The target was VapC, a ribonuclease from a Planctomycetota bacterium.

Target sequence: MAIVIDASATLSWLFGEDDPGEWIENHLQAGRLIAPSLWQLEVAHAVLKKERQRHLTRQQADSFLGLLDALPIEIVPPPLRTLQQIAVVARPHQLSAYDATYLDLVIRRQAELLTLDQNLRDAARRLGIPLIEKST

The site was a surface of helices and loops, with hydrophobic residues such as W13, L14, F15 and F64 lying near the acidic D19 and E22. The binder was a nanobody, numbered here sequentially along its chain.

Starting design: QVQLQESGGGLVQPGGSLRLSCAASGFTSSIIANRWYRQAPGEEREFVAFIRAVVDYTNYADSVKGRFTISRDNGKNTLYLQMNSLKPEDTAVYFCVAPGVFFGRSWGQGTQVTVSS

Predicted complex (target, then binder):
């Protein structure tokens, strides 16, 4: 069964923030991770933002981008959807269109979801979507 | 499993310095000790410092920024924490942490740091 990973989980692991934990790293090694193409933009944006804020040097940012490119995550191209179809997914859960993109992929692939975003976790619970939790 | 052993704790006056070491053994993969936590009596463990050495990146709790420095010696498979300008609030047992082989964290036994008030 595939696991959809979002930017929040990826970046927490990458920067060692908020106890990202070894539990995320174990799933990175399992080879079942998928993400929408939006993930690439989100993680690149976050790295470049830290560089602009001078929390990273240029060299560190380039190294982080290289590390992200090497992650064993299958990028799933977006399906053909109208703007109205995107809204159908987002509205019932009060999600942004960006978060709804992750939820749509989870539903289409009957996947599990790996995210630290509480709004997305809450939507998944309401829909009975399996969430990747910390190890027991 | 990875076995972790912290050392370098002790009693020190406010403003003093200590250097903690964490030696790791067992599985010697690229997954090794990369962060420090501390626990004061009656409190939960709190994050202190993180290193991702391959990209030369470190991250610190706000309470220790500018005073503590995390580093790693890959040749000795050893993690360090240089603690300068110590305050009584830094009194705690300090633990190094590595990813667990079976989805858990590997914790050391801890080393006591006491900063006399």
């Amino acid at each position: 069964m595939a696991i959809v990973i979002d930017a929040s989980a990826t970046l927490s692991w990458l920067f060692g923030e908020d106890d990202p934990g070894e539990w995320i790293e174990n799933h990175l090694q399992a080879g079942r991770l998928i993400a929408p193409s939006l993930w690439q933009l989100e993680v690149a944006h976050a790295v470049l933002k830290k560089e602009r804020q001078r929390h990273l040097t240029r060299q560190q940012a380039d190294s982080f981008l290289g590390l992200l490119d090497a992650l064993p995550i299958e990028i799933v191209p977006p399906p053909l959807r109208t703007l109205q179809q995107i809204a159908v997914v987002a509205r019932p859960h009060q999600l942004s269109a960006y978060d709804a993109t992750y939820l749509d992929l989870v539903i289409r692939r009957q996947a599990e979801l790996l995210t630290l975003d509480q709004n997305l976790r809450d939507a998944a619970r309401r829909l009975g979507i399996p969430l990747i939790e910390k190890s027991t | 499993q990875v076995q972790l052993q912290e050392s370098g704790g002790g009693l020190v006056q406010p403003g003093g310095s200590l250097r903690l070491s964490c030696a790791a053994s067992g599985f010697t993969s690229s997954i090794i000790a990369n962060r420090w936590y501390r626990q004061a009596p009656g409190e939960e463990r709190e994050f202190v410092a993180f290193i991702r050495a391959v990209v030369d990146y470190t991250n610190y709790a706000d309470s220790v920024k500018g005073r503590f420095t995390i580093s790693r010696d890959n040749g000795k498979n050893t993690l360090y924490l240089q603690m300068n300008s110590l305050k009584p609030e830094d009194t705690a047992v300090y633990f190094c942490v590595a990813p667990g082989v079976f989805f858990g964290r590997s914790w050391g036994q801890g080393t006591q740091v006491t900063v006399s008030s």

Initially, the binder's CDR2 loop covered the hydrophobic residues, while its R105, in CDR3, formed salt bridges with the two acids. All structures and all shifts in binding described here came from computation, not experiment.

## Mutant 1: V55I + F103T

Binder V55, in CDR2, rested on target S63 and F64, while F103, in CDR3, had no stable contact. The mutant scored above the start and became the best design so far. I55 also reached target Q60, and binder N59 gained a hydrogen bond to the target's F15 backbone. T103 stayed unengaged. Isoleucine may have fitted more snugly, but neither change was tested alone.

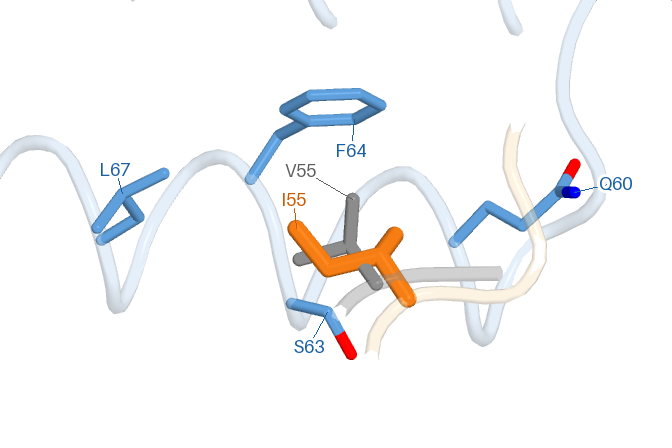
V55I beside target Q60, S63, F64 and L67, with the old side chain gray, the new one orange and the target blue. The close-ups each come from a single predicted structure, whose polar contacts are dashed; the text follows the consensus of the predictions, so the two can differ.

## Mutant 2: N59F

Binder N59, in CDR2, hydrogen-bonded to the backbone of target F15 and G16. The swap was expected to hurt badly, and no reliable binding pose emerged. A phenyl ring cannot replace an amide's hydrogen bonds, and it may also have crowded the target's backbone.

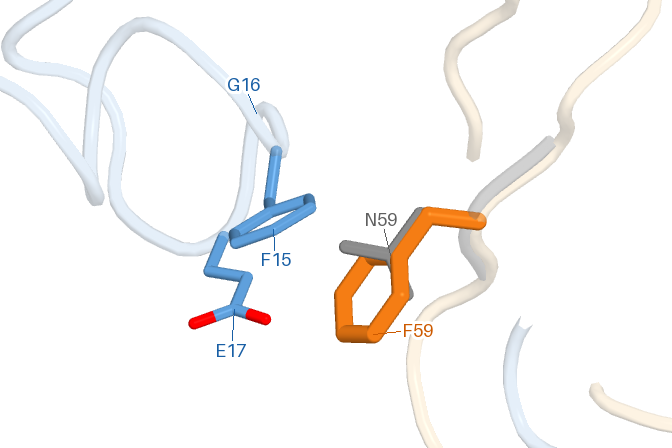
N59F laid onto the earlier pose, near target F15, G16 and E17.

## Mutant 3: F50E + Y57F

In CDR2, F50 lay against target F15 and G16, and Y57 against target F15, L56 and F64. This pair scored far below the best design so far and could not be placed confidently. Putting a charge against a nonpolar surface was plausibly costly, though losing the tyrosine hydroxyl could also have mattered.

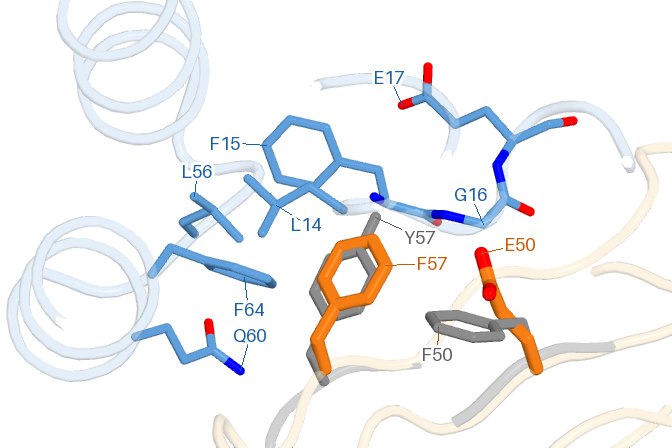
F50E + Y57F laid onto the earlier pose, near target F15, G16, L56 and F64.

## Mutant 4: I55V + D56R + Y57Q + F102L

Binder I55 touched target Q60, S63 and F64, D56 made a backbone hydrogen bond to target Q60, and Y57 covered target F15, L56 and F64. Binder F102 only grazed target N26 and Q29. Together the changes were expected to hurt greatly, leaving the pose uncertain. Losing the ring at 57 was one possible cause among four.

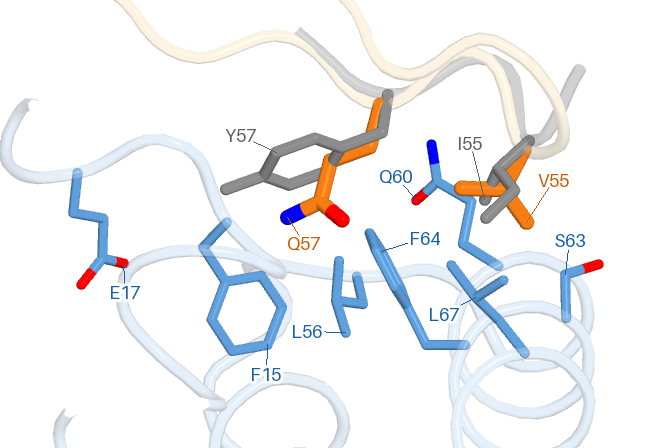
I55V and Y57Q laid onto the earlier pose, near target F15, L56, Q60 and F64.

## Mutant 5: R52S + D56G + P99T + F102S

Binder R52, in CDR2, lay on target W13 and F64 and hydrogen-bonded to the W13 and L14 backbone. Binder D56 bonded to target Q60, P99 touched target E25, and F102 brushed target N26 and Q29. The mutant scored far lower, with no dependable pose. Serine was probably too short to fill arginine's place, although that change was not isolated.

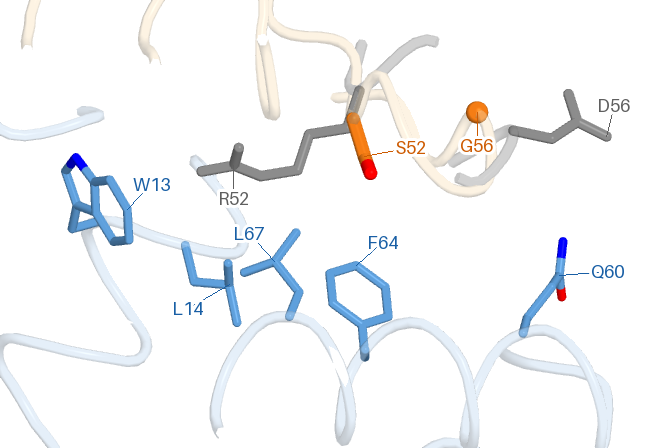
R52S and D56G near target W13, L14, Q60 and F64.

## Mutant 6: P99T + F102N + T103Y + G104K

All four changes fell in CDR3, where P99 touched target E25, F102 skimmed target N26 and Q29, and T103 and G104 had no lasting contacts. The mutant scored far above the best design so far and replaced it.

The pose shifted. Binder Y103 spread over target W13, L28, L71 and P72, with a backbone hydrogen bond to Q29. Binder T99 hydrogen-bonded to target E25, K104 leaned on target Q29, and N102 hardly touched it. Elsewhere, binder R35 gained a salt bridge to target E25, and R52 reached target L67. Covering more hydrophobic surface while giving E25 polar partners probably explained the gain, which belonged to the set as a whole.

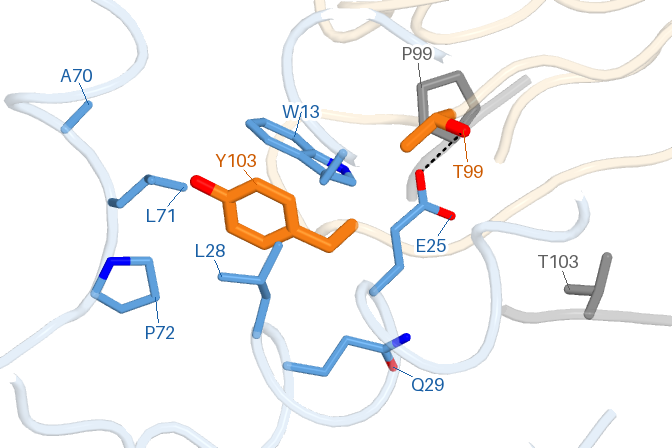
T103Y and P99T near target W13, E25, L28, Q29, L71 and P72, with the old binder laid onto the new pose.

## Mutant 7: R52W

Binder R52 hydrogen-bonded to the backbone of target W13 and L14 and rested on F64 and L67. Tryptophan was expected to help, and it was carried forward. W52 packed against all four residues and kept a hydrogen bond to the L14 backbone. Binder Y57 also gained one to the target's F15 backbone, although a few neighboring contacts were lost. The indole likely suited this hydrophobic patch because it offered a broad nonpolar face while still providing a hydrogen-bond donor.

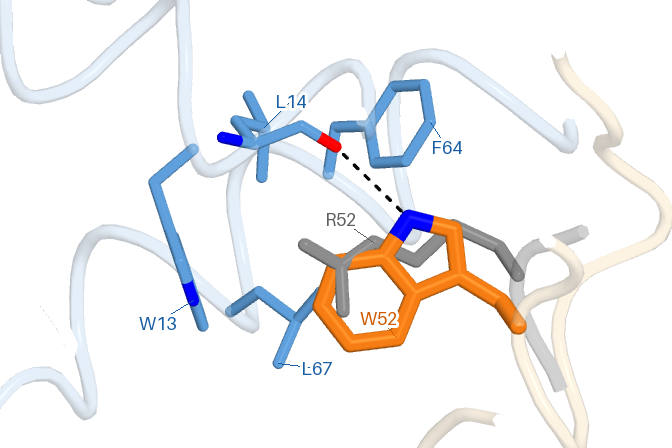
R52W among target W13, L14, F64 and L67.

## Mutant 8: Y57N

Binder Y57 packed against target F15, L56 and F64 and bonded to the F15 backbone. With asparagine there, the design scored far below the best so far. N57 merely grazed target F64, while binder F50 lost target G16 and N59 lost its bond to target F15. The ring apparently both covered hydrophobic surface and held its neighbors in place.

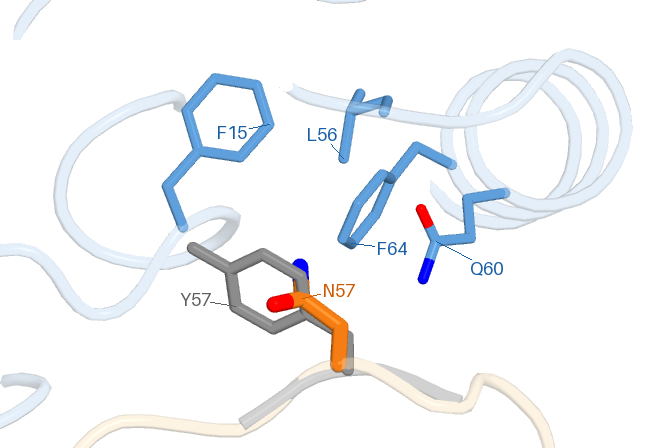
Y57N near target F15, L56, Q60 and F64.

## Mutant 9: I55P

Binder I55 sat on target S63, F64 and L67. Proline scored about level, so isoleucine stayed. P55 kept target S63 and F64 and traded L67 for Q60, suggesting that another compact nonpolar residue could do the same job.

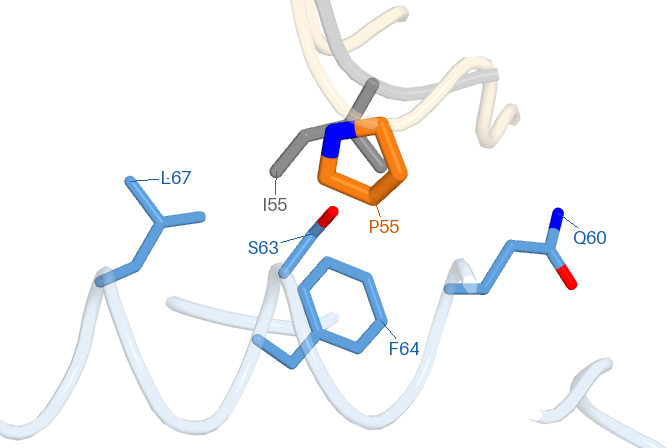
I55P beside target Q60, S63, F64 and L67.

## Mutant 10: I55L + N59M + Y103N

Binder I55 touched target S63, F64 and L67, N59 bonded to the target's F15 and G16 backbone, and Y103 covered target W13, E25, L28, Q29 and P72. The combination was expected to hurt severely and gave no trustworthy pose. It removed both a hydrogen-bonding amide and a large ring, and either loss might have sufficed.

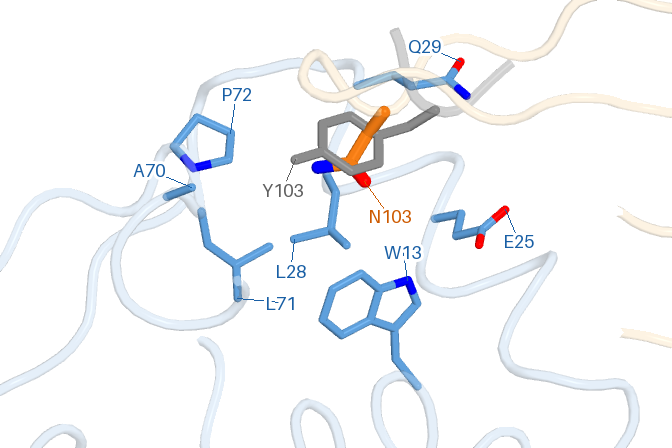
Y103N near target W13, L28, Q29, L71 and P72.

## Mutant 11: Y103Q

Here binder Y103 was changed alone, at its seat on target W13, E25, L28, Q29 and P72. Glutamine scored below tyrosine. It still touched target E25, L28 and Q29 but lost W13 and P72, suggesting that a slim polar side chain could not span this hydrophobic surface.

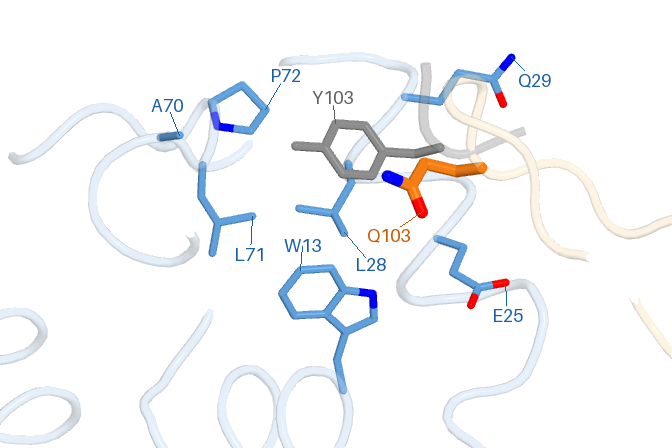
Y103Q near target W13, E25, L28, Q29 and P72.

## Mutant 12: F50N + W52R + Y103L

Binder F50 touched target G16, W52 lay across target W13, L14, F64 and L67, and Y103 covered the surface around target L28. The mutant scored far below the best design so far. In a shifted pose, N50 had no stable contact and R52 made only a hydrogen bond to the target's W13 backbone. L103 still packed against target W13, L28, Q29, L71 and P72, so the two lost CDR2 rings seemed the likelier cause.

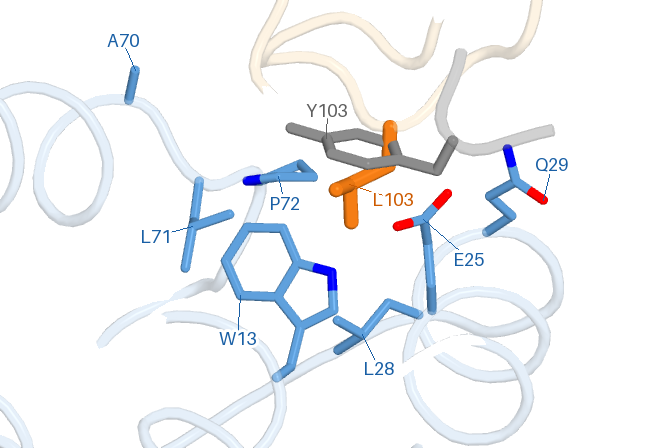
Y103L near target W13, L28, Q29, L71 and P72.

## Mutant 13: I55V + G100L + Y103F

Binder I55 rested on target S63, F64 and L67, G100 in CDR3 had no steady partner, and Y103 lay over target W13, E25, L28, Q29 and P72. The changes were expected to make little difference and were not kept. V55 touched target Q60, S63 and F64, and L100 stayed unengaged. F103 retained tyrosine's contacts and added target L71, implying that the ring mattered more than its hydroxyl.

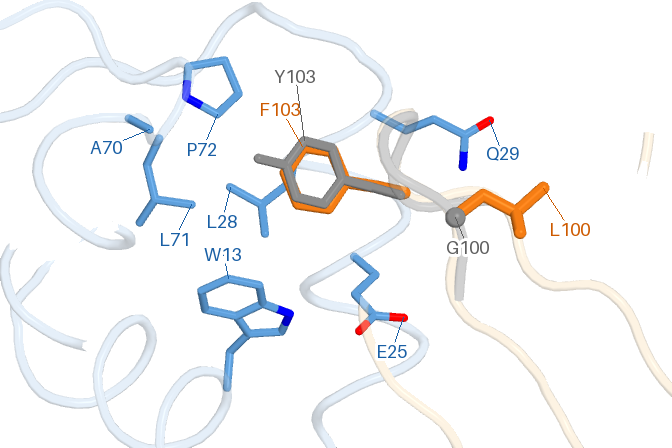
Y103F and G100L, with target W13, L28, Q29, L71 and P72.

## Mutant 14: I32L + V101N

Neither I32, in CDR1, nor V101, in CDR3, touched the target consistently. The mutant scored about the same as the best design so far, which was retained. The replacements made no stable contacts either, which probably explained the tolerance.

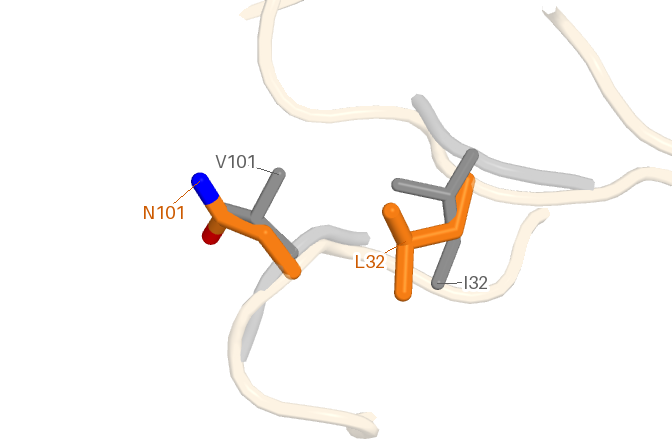
I32L + V101N, with no target residue close enough to draw.

## Mutant 15: R35G + F50I + W52F + T99D

Binder R35, in CDR1, formed a salt bridge with target E25, which T99 also touched. Binder F50 met target G16, and W52 covered target W13, L14, F64 and L67. These changes were expected to hurt heavily, and no convincing pose was found. Removing a positive charge and adding a negative one beside target E25 was likely unfavorable, as was losing the indole's hydrogen bond, but the effects could not be separated.

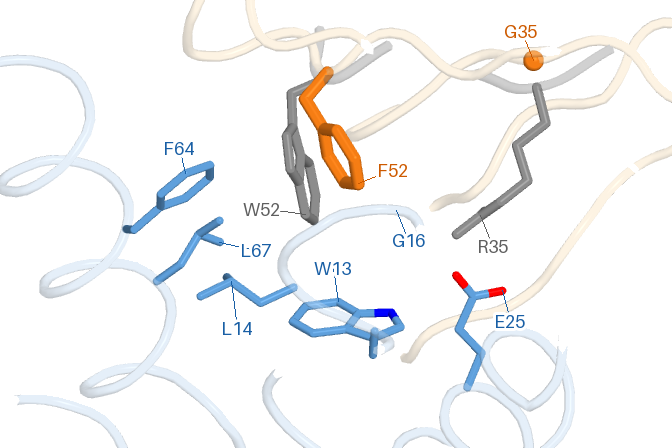
W52F and R35G laid onto the earlier pose, near target W13, L14, E25, F64 and L67.

## Mutant 16: F50Y + Y57N + Y103S

Binder F50 lay on target G16, Y57 on target F15, L56 and F64, and Y103 on the patch around target W13 and L28. This mutant scored far lower and lacked a reliable pose. Y57N had been costly alone, and serine at 103 probably gave up further packing, so little could be learned about F50Y.

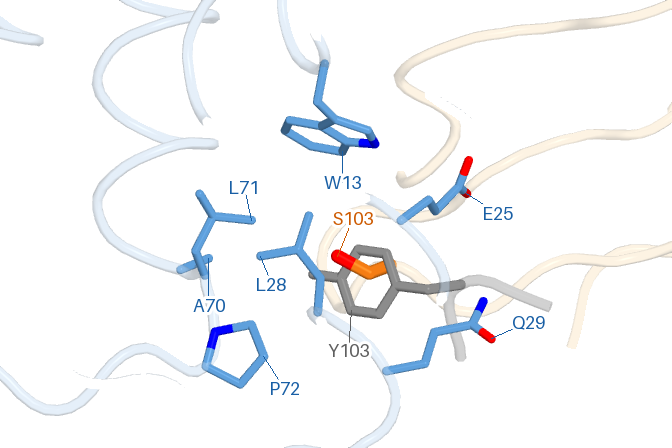
Y103S near target W13, L28, Q29, L71 and P72.

## Mutant 17: A33L + D56G + G100L

Binder A33, in CDR1, and G100 had no steady contacts, while D56 made a backbone hydrogen bond to target Q60. The mutant scored above the best design so far and took its place. L33 lightly touched target W13 and E25, G56 only brushed target Q60, and L100 remained unengaged. Elsewhere, binder F50 regained target F15, I55 regained target Q60, and R105 bonded to the target's E22 backbone, while Y57 lost its hydrogen bond. The new residues' own contacts did not explain the gain, which may have come from the loops settling differently.

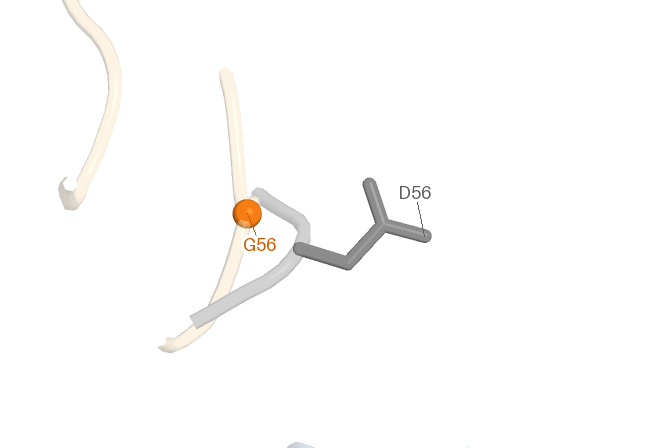
D56G, with no target residue close enough to draw.

## Mutant 18: I55R

Binder I55 packed against target Q60, S63 and F64. Arginine was expected to hurt and was not kept. R55 touched target Q59 and Q60, with a backbone hydrogen bond to Q60, but left S63 and F64. The long, charged side chain apparently gave up the packing that valine, isoleucine and proline had all provided.

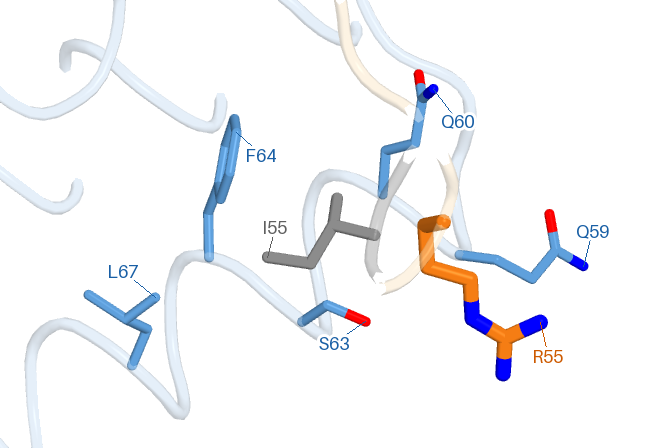
I55R near target Q59, Q60, S63 and F64.

## What the predictions favored

The best design overall was mutant 17, which scored far above the start and had a confidently predicted interface. It carried A33L + R52W + V55I + D56G + P99T + G100L + F102N + F103Y + G104K.

Final design: QVQLQESGGGLVQPGGSLRLSCAASGFTSSIILNRWYRQAPGEEREFVAFIWAVIGYTNYADSVKGRFTISRDNGKNTLYLQMNSLKPEDTAVYFCVATLVNYKRSWGQGTQVTVSS

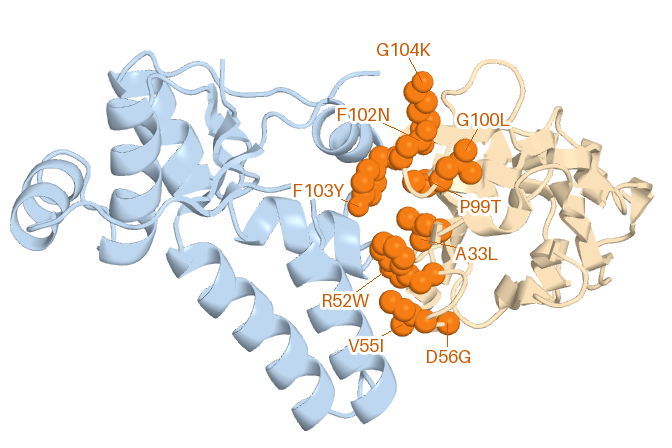
The final complex, with the target pale blue, the binder pale orange and the side chains that differ from the start as orange spheres.

The predictions favored large rings over the target's hydrophobic surface: binder W52 on target W13, L14, F64 and L67, binder Y57 on target F15, L56 and F64, and tyrosine or phenylalanine at binder 103 on target W13, L28, L71 and P72. Position 55 suited a compact nonpolar residue against target S63 and F64. Binder F50 lay over target F15 and G16, though it was never changed alone.

Around this core, the favored design placed polar partners. Binder N59 hydrogen-bonded to the target's F15 and G16 backbone, and binder R35, T99 and R105 met target E25 with positive charges or a hydrogen bond. Binder positions 32, 100 and 101 appeared tolerant.

The predictions argued against polar replacements for the rings at 57 and 103, a bulky hydrophobe at 59, and arginine at 55 or in place of W52. Less directly, they also discouraged polar residues at 50 and added negative charge beside target E25.